The starting design was a nanobody that lay across several strands of the bacterial large ribosomal subunit protein uL24, touching it with all three CDR loops and part of the framework. Every structure and binding outcome described here was computed, and none was measured.

Target sequence: MRIKKGDTVLVIAGKNKGTKGDVLVAFPKDGKVLVSGVNVVTKHVKKTAEAAGQKIQKELPIDVSNVMLLDGEGKVSRVKYSENEKGKKVRVFTTTQKEVVENFKKA

Starting nanobody: EVQLQASGGGFVQPGGSLRLSCAASGATSSLYAMGWFRQAPGKEREFVSAITAGRIEQHYYADSVKGRFTISRDNSKNTVYLQMNSLRAEDTATYYCAWGYYPYDRDDYDYWGQGTQVTVSS

Backbone model:
């Protein structure tokens, strides 16, 4: 599966078409992804000794075929595999020819 | 290690406003979610609001605060804000900021601030 945690995607099909989000979890064996702001439902969190029971909003997984990657310039892109300077296999945006990097890390 | 400093609490009359701040220091680069929880006297801690650090910013609110509270962030200062408007007596609590990996419930947050007191009373 080419889509990984930390990628930014556009939903291209289904009820959430047109929504952008970050991939929170990837499920390669199931071909599914959990995308922030996409397929949101209400979940009841059980009361514990330290926390109140509460209704919260939570995303459910969607089929990976319903999304495409957004490149560093915000355009829809596919990816290809290439080698970086260290000989490591990496994903590269076909639009920008730049390596896909994790979006959750900060300099 | 991440350290969090919450501030901005105080005493306010019903209908008033306060702005809370949560400044983070340390290794925050892998943390995706920043949130606010609150705990009133004699009650358990509850989720208030969360914001994500990813490229597509998402906002989450408890039903009890939707339309009255607004969460925001300033990445250049590693700081998250909670603007609290139209405050009510039931908003009285110690407010805790937290940083973690997912924006859902307490167990998703690994780092917690010391809290700041908000008191709403006529």
């Amino acid at each position: 599966m080419r889509i990984k945690k930390g990628d930014t995607v556009l939903v291209i099909a289904g009820k959430n078409k047109g929504t952008k989000g970050d991939v929170l979890v990837a499920f390669p064996k199931d071909g599914k992804v959990l995308v922030s702001g996409v397929n949101v439902v209400t979940k009841h969190v059980k009361k514990t000794a330290e926390a109140a029971g509460q209704k919260i909003q939570k995303e459910l997984p969607i089929d990976v075929s319903n999304v495409m990657l957004l490149d560093g310039e915000g355009k829809v892109s596919r990816v290809k595999y290439s080698e970086n300077e260290k000989g490591k296999k990496v994903r590269v945006f076909t639009t920008t020819q730049k390596e896909v990097v994790e979006n959750f890390k900060k300099a | 290690e991440v350290q969090l400093q919450a501030s901005g609490g105080g005493f306010v009359q019903p209908g008033g406003s306060l702005r809370l701040s949560c400044a983070a220091s340390g290794a925050t680069s892998s943390l995706y979610a920043m949130g606010w929880f609150r705990q009133a006297p004699g009650k358990e801690r509850e989720f208030v609001s969360a914001i994500t650090a990813g490229r597509i910013e998402q906002h989450y609110y408890a039903d009890s605060v939707k339309g009255r509270f607004t969460i925001s962030r300033d990445n250049s200062k590693n700081t998250v804000y909670l603007q609290m408007n139209s405050l009510r007596a039931e908003d009285t609590a110690t407010y805790y900021c937290a940083w973690g990996y997912y924006p859902y419930d307490r167990d998703d947050y690994d780092y917690w601030g010391q809290g700041t007191q908000v008191t709403v009373s006529s």

Residues are numbered sequentially along each chain, not by an antibody scheme. In CDR1, Tyr32 rested against target Asp22, Leu24 and Phe104. In CDR2, Arg55 and Ile56 gathered around target Thr8 and Asp22. From CDR3, Tyr102 met target Leu24 and Val25, Tyr104 hydrogen-bonded to target Glu59, and Arg106 reached target Glu50. Framework residues Glu44, Arg45, Phe47 and Tyr60 engaged the target between Lys47 and Glu59.

The first mutant changed binder Tyr32 to Pro, removing a ring that, besides its packing, hydrogen-bonded to target Ser36. Predicted affinity stood below that of the starting design, which remained the current lead. Proline kept only the contact with target Phe104, and new packing by other binder residues apparently did not make up the loss.

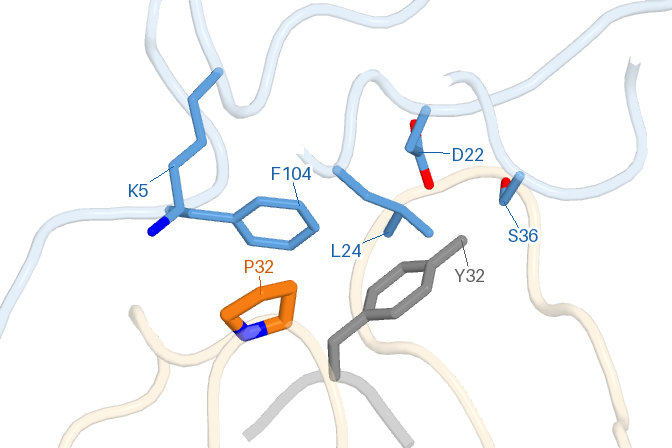
Tyr32 to Pro, with the old side chain gray, the new one orange, and target residues including Asp22, Leu24, Ser36 and Phe104 blue. Only one of the repeated predictions is pictured each time, with dashes for its possible hydrogen bonds; the discussion ignores those that don't recur across predictions.

The next mutant combined Tyr32 to His with Gln58 to Glu; the glutamine had lain against target Ser36 and Gly37. Relative to the current lead, the pair made the predicted interaction far weaker. No reliable binding arrangement emerged, so contacts could not show which substitution was responsible.

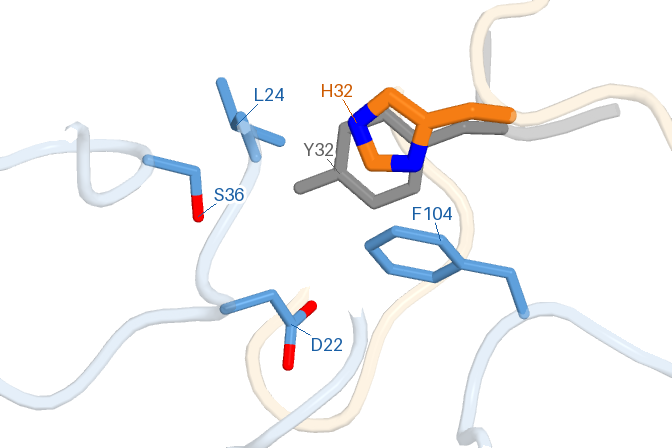
Tyr32 to His, overlaid on the earlier pose beside target Asp22, Leu24, Ser36 and Phe104.

Ser29 to Asp, Asp105 to Gly and Arg106 to Ile came together. The first two positions had only grazed the target, whereas Arg106 formed a salt bridge with target Glu50. The computed verdict on binding was favorable, and this mutant became the current lead. Ile106 settled against target Ala51, while Asp29 and Gly105 made no lasting contact. An exposed salt bridge is often worth little, so nonpolar packing may have served better, although no single substitution could be credited.

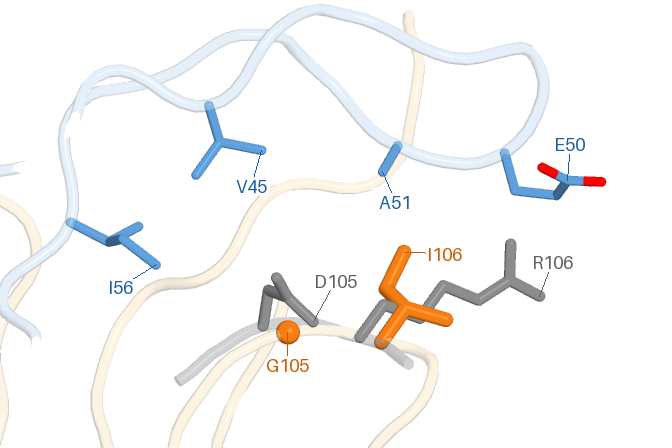
Arg106 to Ile and Asp105 to Gly, with target Val45, Glu50, Ala51 and Ile56.

Tyr32 to Thr was then paired with Gly54 to Asp. In the current lead, the tyrosine touched target Leu24 and Phe104, and the glycine brushed target Asp22. When these substitutions were introduced, predicted binding declined sharply. The complex could not be modelled with confidence; repulsion between the new aspartate and target Asp22 was one possible cause.

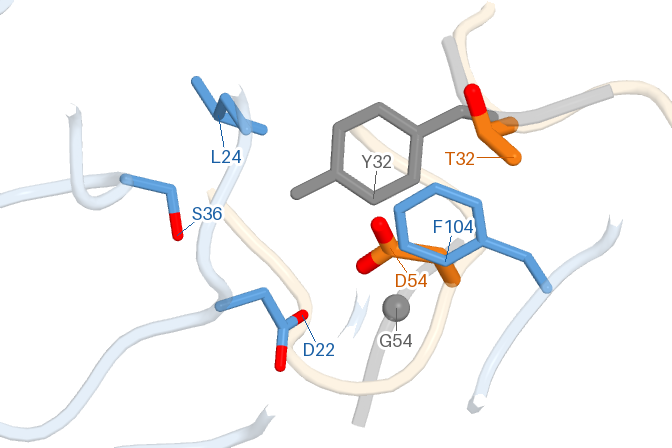
Tyr32 to Thr and Gly54 to Asp, overlaid on the earlier pose near target Asp22, Leu24 and Phe104.

Another mutant carried Arg55 to Gly and Tyr104 to Arg. Arg55 had contacted target Thr8 and Gly72 and hydrogen-bonded to Asp22 and Asp71, while Tyr104 engaged target Lys58 and Glu59. In brief, the prediction was much worse. No dependable pose was found, perhaps because two well-connected side chains were replaced at once.

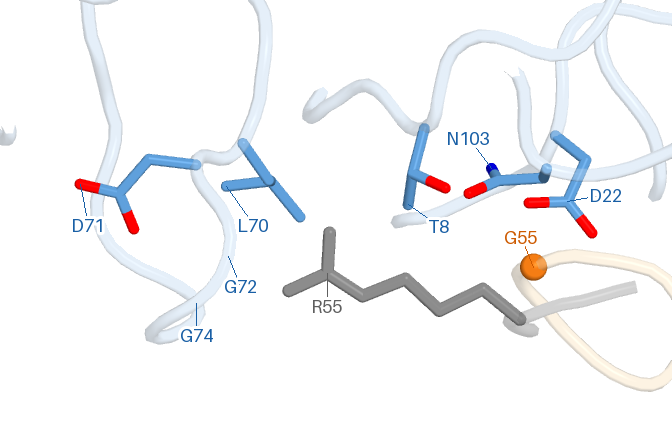
Arg55 to Gly, overlaid on the earlier pose near target Thr8, Asp22, Asp71 and Gly72.

Binder Gln58 to Val was tested alone, at the position facing target Ser36 and Gly37. Predicted affinity rose above that of the current lead, and the valine was carried forward. It kept both contacts, while binder Tyr32 regained its hydrogen bond to target Ser36 and binder Ile56 gained packing against target Asp22. A compact side chain that favors strand conformations probably let this surface fit more closely.

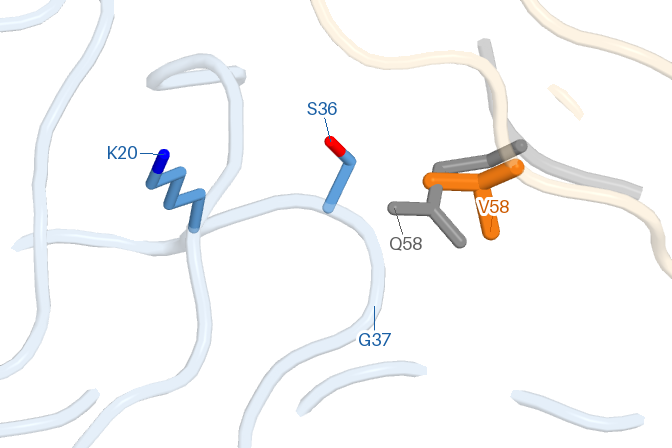
Gln58 to Val, with target Lys20, Ser36 and Gly37.

Ser30 to Asn accompanied Tyr104 to Met. The serine had skimmed target Phe104 and Lys105; the tyrosine had leaned on target Lys58 and hydrogen-bonded to Glu59. Compared with the current lead, the modelled interaction was far weaker. Asn30 touched target Lys105, and Met104 lay against target Ile56 and Gln57. Methionine has no side-chain donor for a carboxylate, so the lost hydrogen bond was a likely contributor.

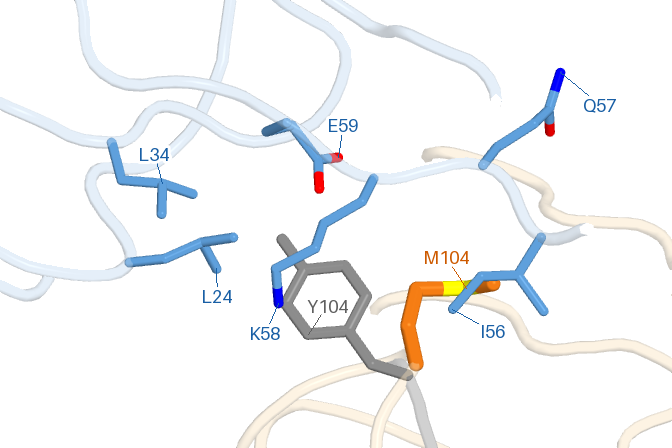
Tyr104 to Met, with target Ile56, Gln57, Lys58 and Glu59.

Next came Ser30 to Gly, Tyr32 to Leu and Tyr104 to Val. Besides the peripheral serine, this replaced one ring touching target Asp22, Leu24, Ser36 and Phe104, and another touching target Lys58 and Glu59. The predicted effect on binding was strongly unfavorable. Gly30 and Leu32 reached target Lys5, Leu32 retained target Leu24, and Val104 met target Ile56. The pose shifted, and binder Glu44 lost its salt bridge to target Lys47, suggesting that the smaller residues seated the nanobody less well.

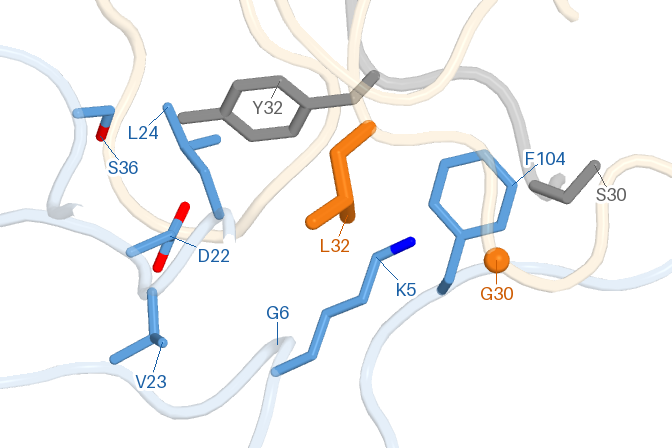
Tyr32 to Leu and Ser30 to Gly, with target Lys5, Asp22, Leu24 and Phe104.

Asp29 to Phe and Ser30 to Arg, both at the fringe of the interface, were combined with Tyr104 to Trp, again facing target Lys58 and Glu59. With these in the current lead, computed binding declined. Phe29 and Arg30 made little or no contact. Trp104 preserved the tyrosine's interactions and added target Leu24 and Leu34, but binder Tyr32 lost target Asp22, Leu24 and Ser36. The larger ring may have crowded Tyr32, though the CDR1 substitutions could also have moved it.

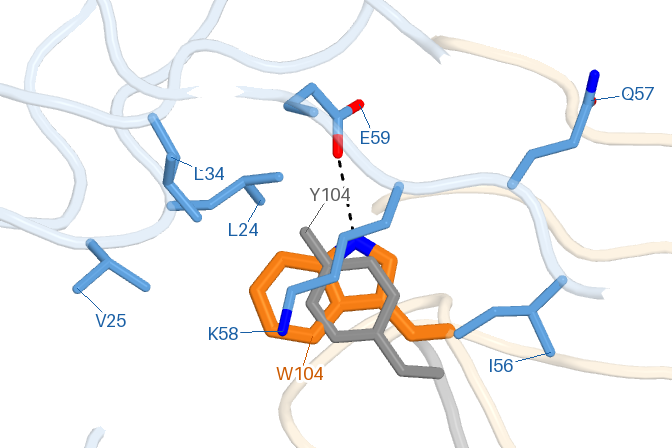
Tyr104 to Trp, with target Leu24, Leu34, Lys58 and Glu59.

Binder Ile106 to Lys replaced the side chain resting on target Ala51. Put briefly, predicted binding was far worse. Lysine lay against target Glu50 instead, and binder Arg45 lost its backbone hydrogen bond to that residue. Together with the earlier replacement of arginine, this suggested that the site preferred a branched nonpolar group to a long positive one, despite the nearby acid.

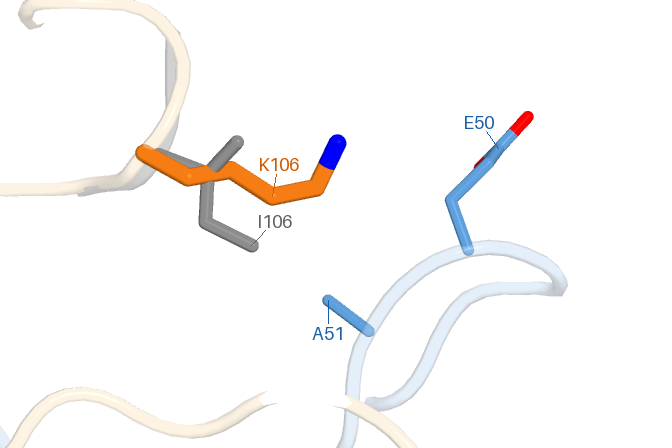
Ile106 to Lys, with target Glu50 and Ala51.

Leu31 to Ile, Arg55 to Gly and Val58 to Tyr followed. Leu31 had no stable contact, Arg55 hydrogen-bonded to the target backbone at Leu70 and Asp71, and Val58 sat against target Ser36 and Gly37. Expected affinity fell far below that of the current lead. Without a trustworthy pose, the missing arginine and the added bulk at position 58 were both plausible causes.

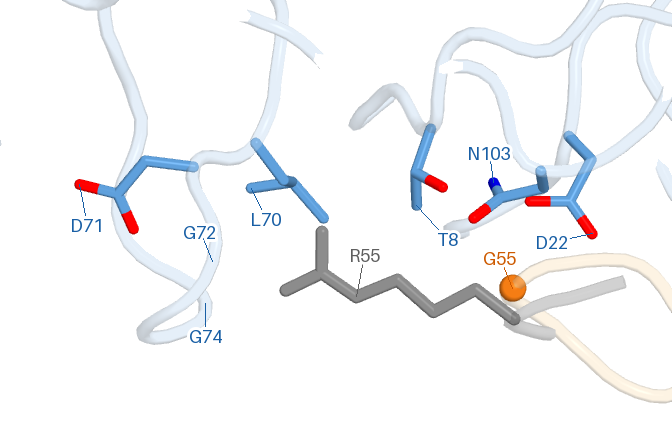
Arg55 to Gly, superimposed on the earlier pose with target Thr8, Asp22, Leu70 and Asp71.

A further mutant joined Arg55 to Leu, Val58 to His and Tyr104 to Glu, altering residues that met the target around Asp71, Ser36 and Glu59, respectively. Relative to the current lead, the computed interaction was much weaker. Its geometry remained uncertain, but leucine could not supply arginine's side-chain hydrogen bonds, and the new glutamate may have repelled target Glu59.

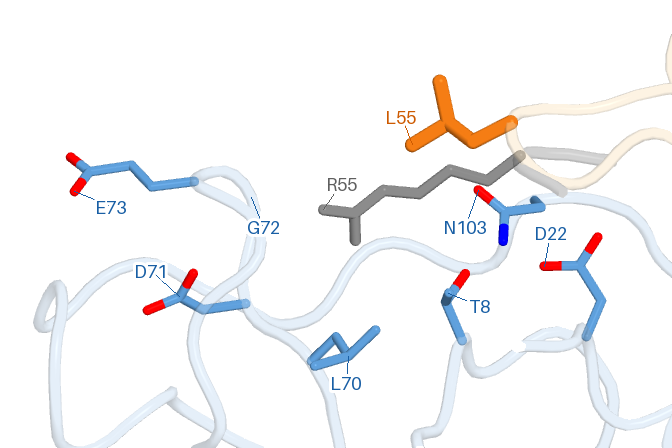
Arg55 to Leu, overlaid on the earlier pose with target Thr8, Asp22, Leu70 and Asp71.

Binder Asp29 to Asn was paired with Ile56 to Val. The aspartate had grazed target Asn103, and the isoleucine had covered target Thr8, Lys20, Gly21 and Asp22. The predicted verdict on binding was neutral, and the current lead was retained. Asn29 brushed target Phe104, and Val56 kept only target Lys20 and Gly21. A new hydrogen bond from binder Tyr32 to target Asp22 may have offset the losses.

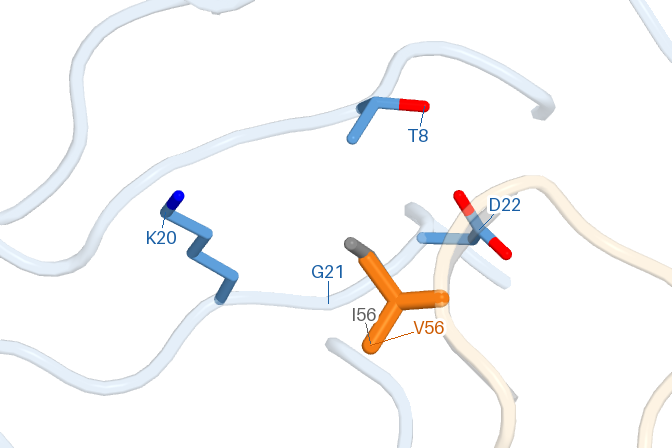
Binder Ile56 to Val, with target Thr8, Lys20, Gly21 and Asp22.

Ser30 to Asp, Arg55 to Gly and Asp110 to Glu were made together. Of the old residues, only Arg55 had substantial contacts, with target Thr8, Asp22 and Leu70 through Gly72. When the three entered the current lead, modelled binding declined. Neither new acid held a contact, and Gly55 retained just the backbone hydrogen bond to target Asp22. Losing the arginine side chain was the likeliest explanation, though it was not tested alone.

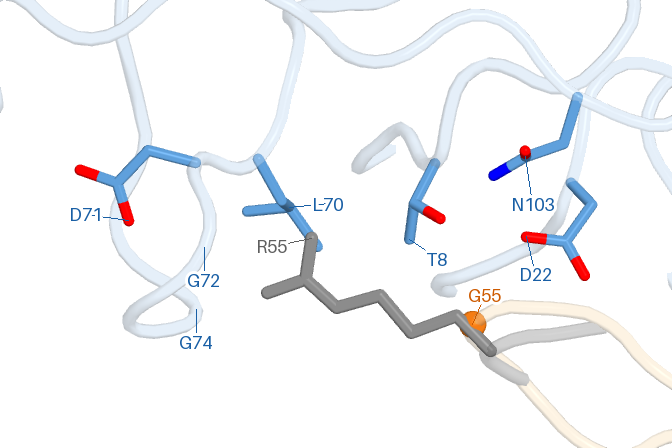
Arg55 to Gly, with target Thr8, Asp22, Leu70, Asp71 and Gly72.

Binder Tyr101 to Arg replaced a ring lying against target Lys106. In a word, the prediction was neutral, and the substitution was not kept. Arginine found no steady partner, while binder Tyr32 gained a hydrogen bond to target Asp22. The original contact probably contributed little.

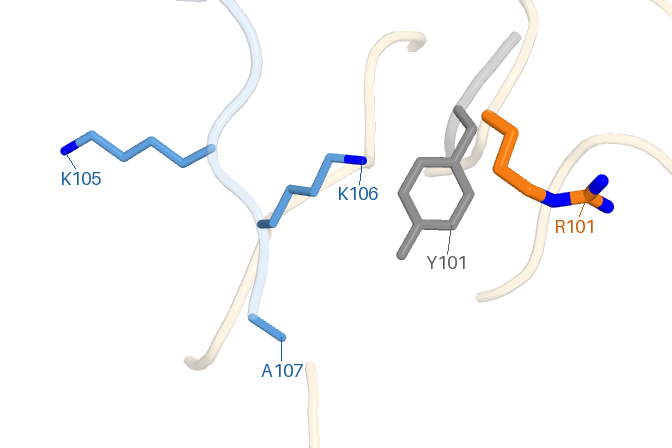
Tyr101 to Arg, with target Lys105, Lys106 and Ala107.

Tyr32 to Pro was then combined with Ala53 to Ser. The tyrosine had touched target Asp22, Leu24, Ser36 and Phe104, whereas the alanine had no consistent contact. Predicted affinity stood above that of the current lead, and both substitutions were kept. Pro32 rested on target Phe104, which Ser53 lightly touched. Binder Arg55 gained a backbone hydrogen bond to target Asn103, and binder Tyr104 bonded to the backbone of target Glu59. Binder Tyr102 reached target Leu34 but lost a hydrogen bond to target Lys5. Since proline alone had fared worse in the starting design, its effect seemed to depend on Ser53, on the substitutions adopted in between, or on both.

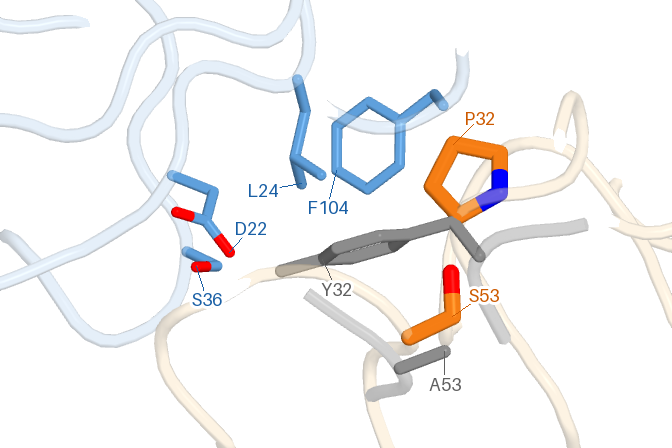
Tyr32 to Pro and Ala53 to Ser, with target Asp22, Leu24, Ser36 and Phe104.

This mutant was the best design overall, with a confidently modelled interface and predicted binding far better than at the start. It carried Ser29 to Asp, Tyr32 to Pro, Ala53 to Ser, Gln58 to Val, Asp105 to Gly and Arg106 to Ile.

Final nanobody: EVQLQASGGGFVQPGGSLRLSCAASGATDSLPAMGWFRQAPGKEREFVSAITSGRIEVHYYADSVKGRFTISRDNSKNTVYLQMNSLRAEDTATYYCAWGYYPYGIDDYDYWGQGTQVTVSS

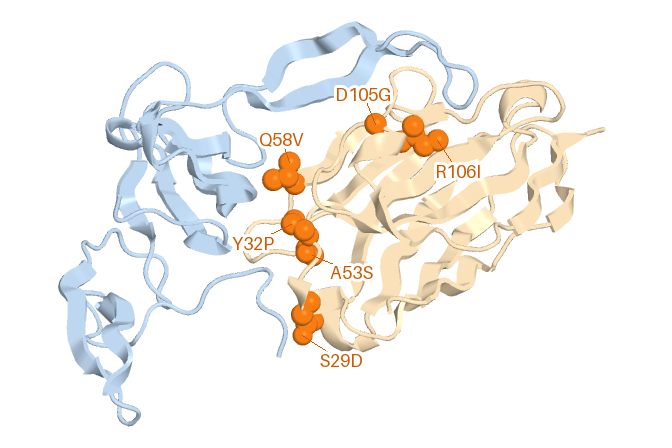
The final complex, with the target pale blue, the binder pale orange and side chains that differ from the start as orange spheres.

The predictions favored a binder that kept Arg55 to donate hydrogen bonds to the target backbone at Leu70 and Asp71, and Tyr104 to lie against target Lys58 and bond to Glu59. Every mutant replacing either fared worse, although each carried other substitutions too. The best design also retained its framework contacts: Glu44 with target Lys47, Arg45 with the target backbone at Glu50 and Ala52, Phe47 with target Gln54, and Tyr60 with target Glu59.

Around these, the models preferred branched nonpolar side chains: valine at binder position 58 against target Ser36 and Gly37, isoleucine at 106 against target Ala51, and isoleucine or valine at 56 against target Lys20 and Gly21. Binder position 32, facing target Phe104, suited tyrosine, or proline in the final setting with Ser53. The predictions argued against lysine at 106 and, less directly, against bulky or acidic residues at 58 and an acid at 54 beside target Asp22.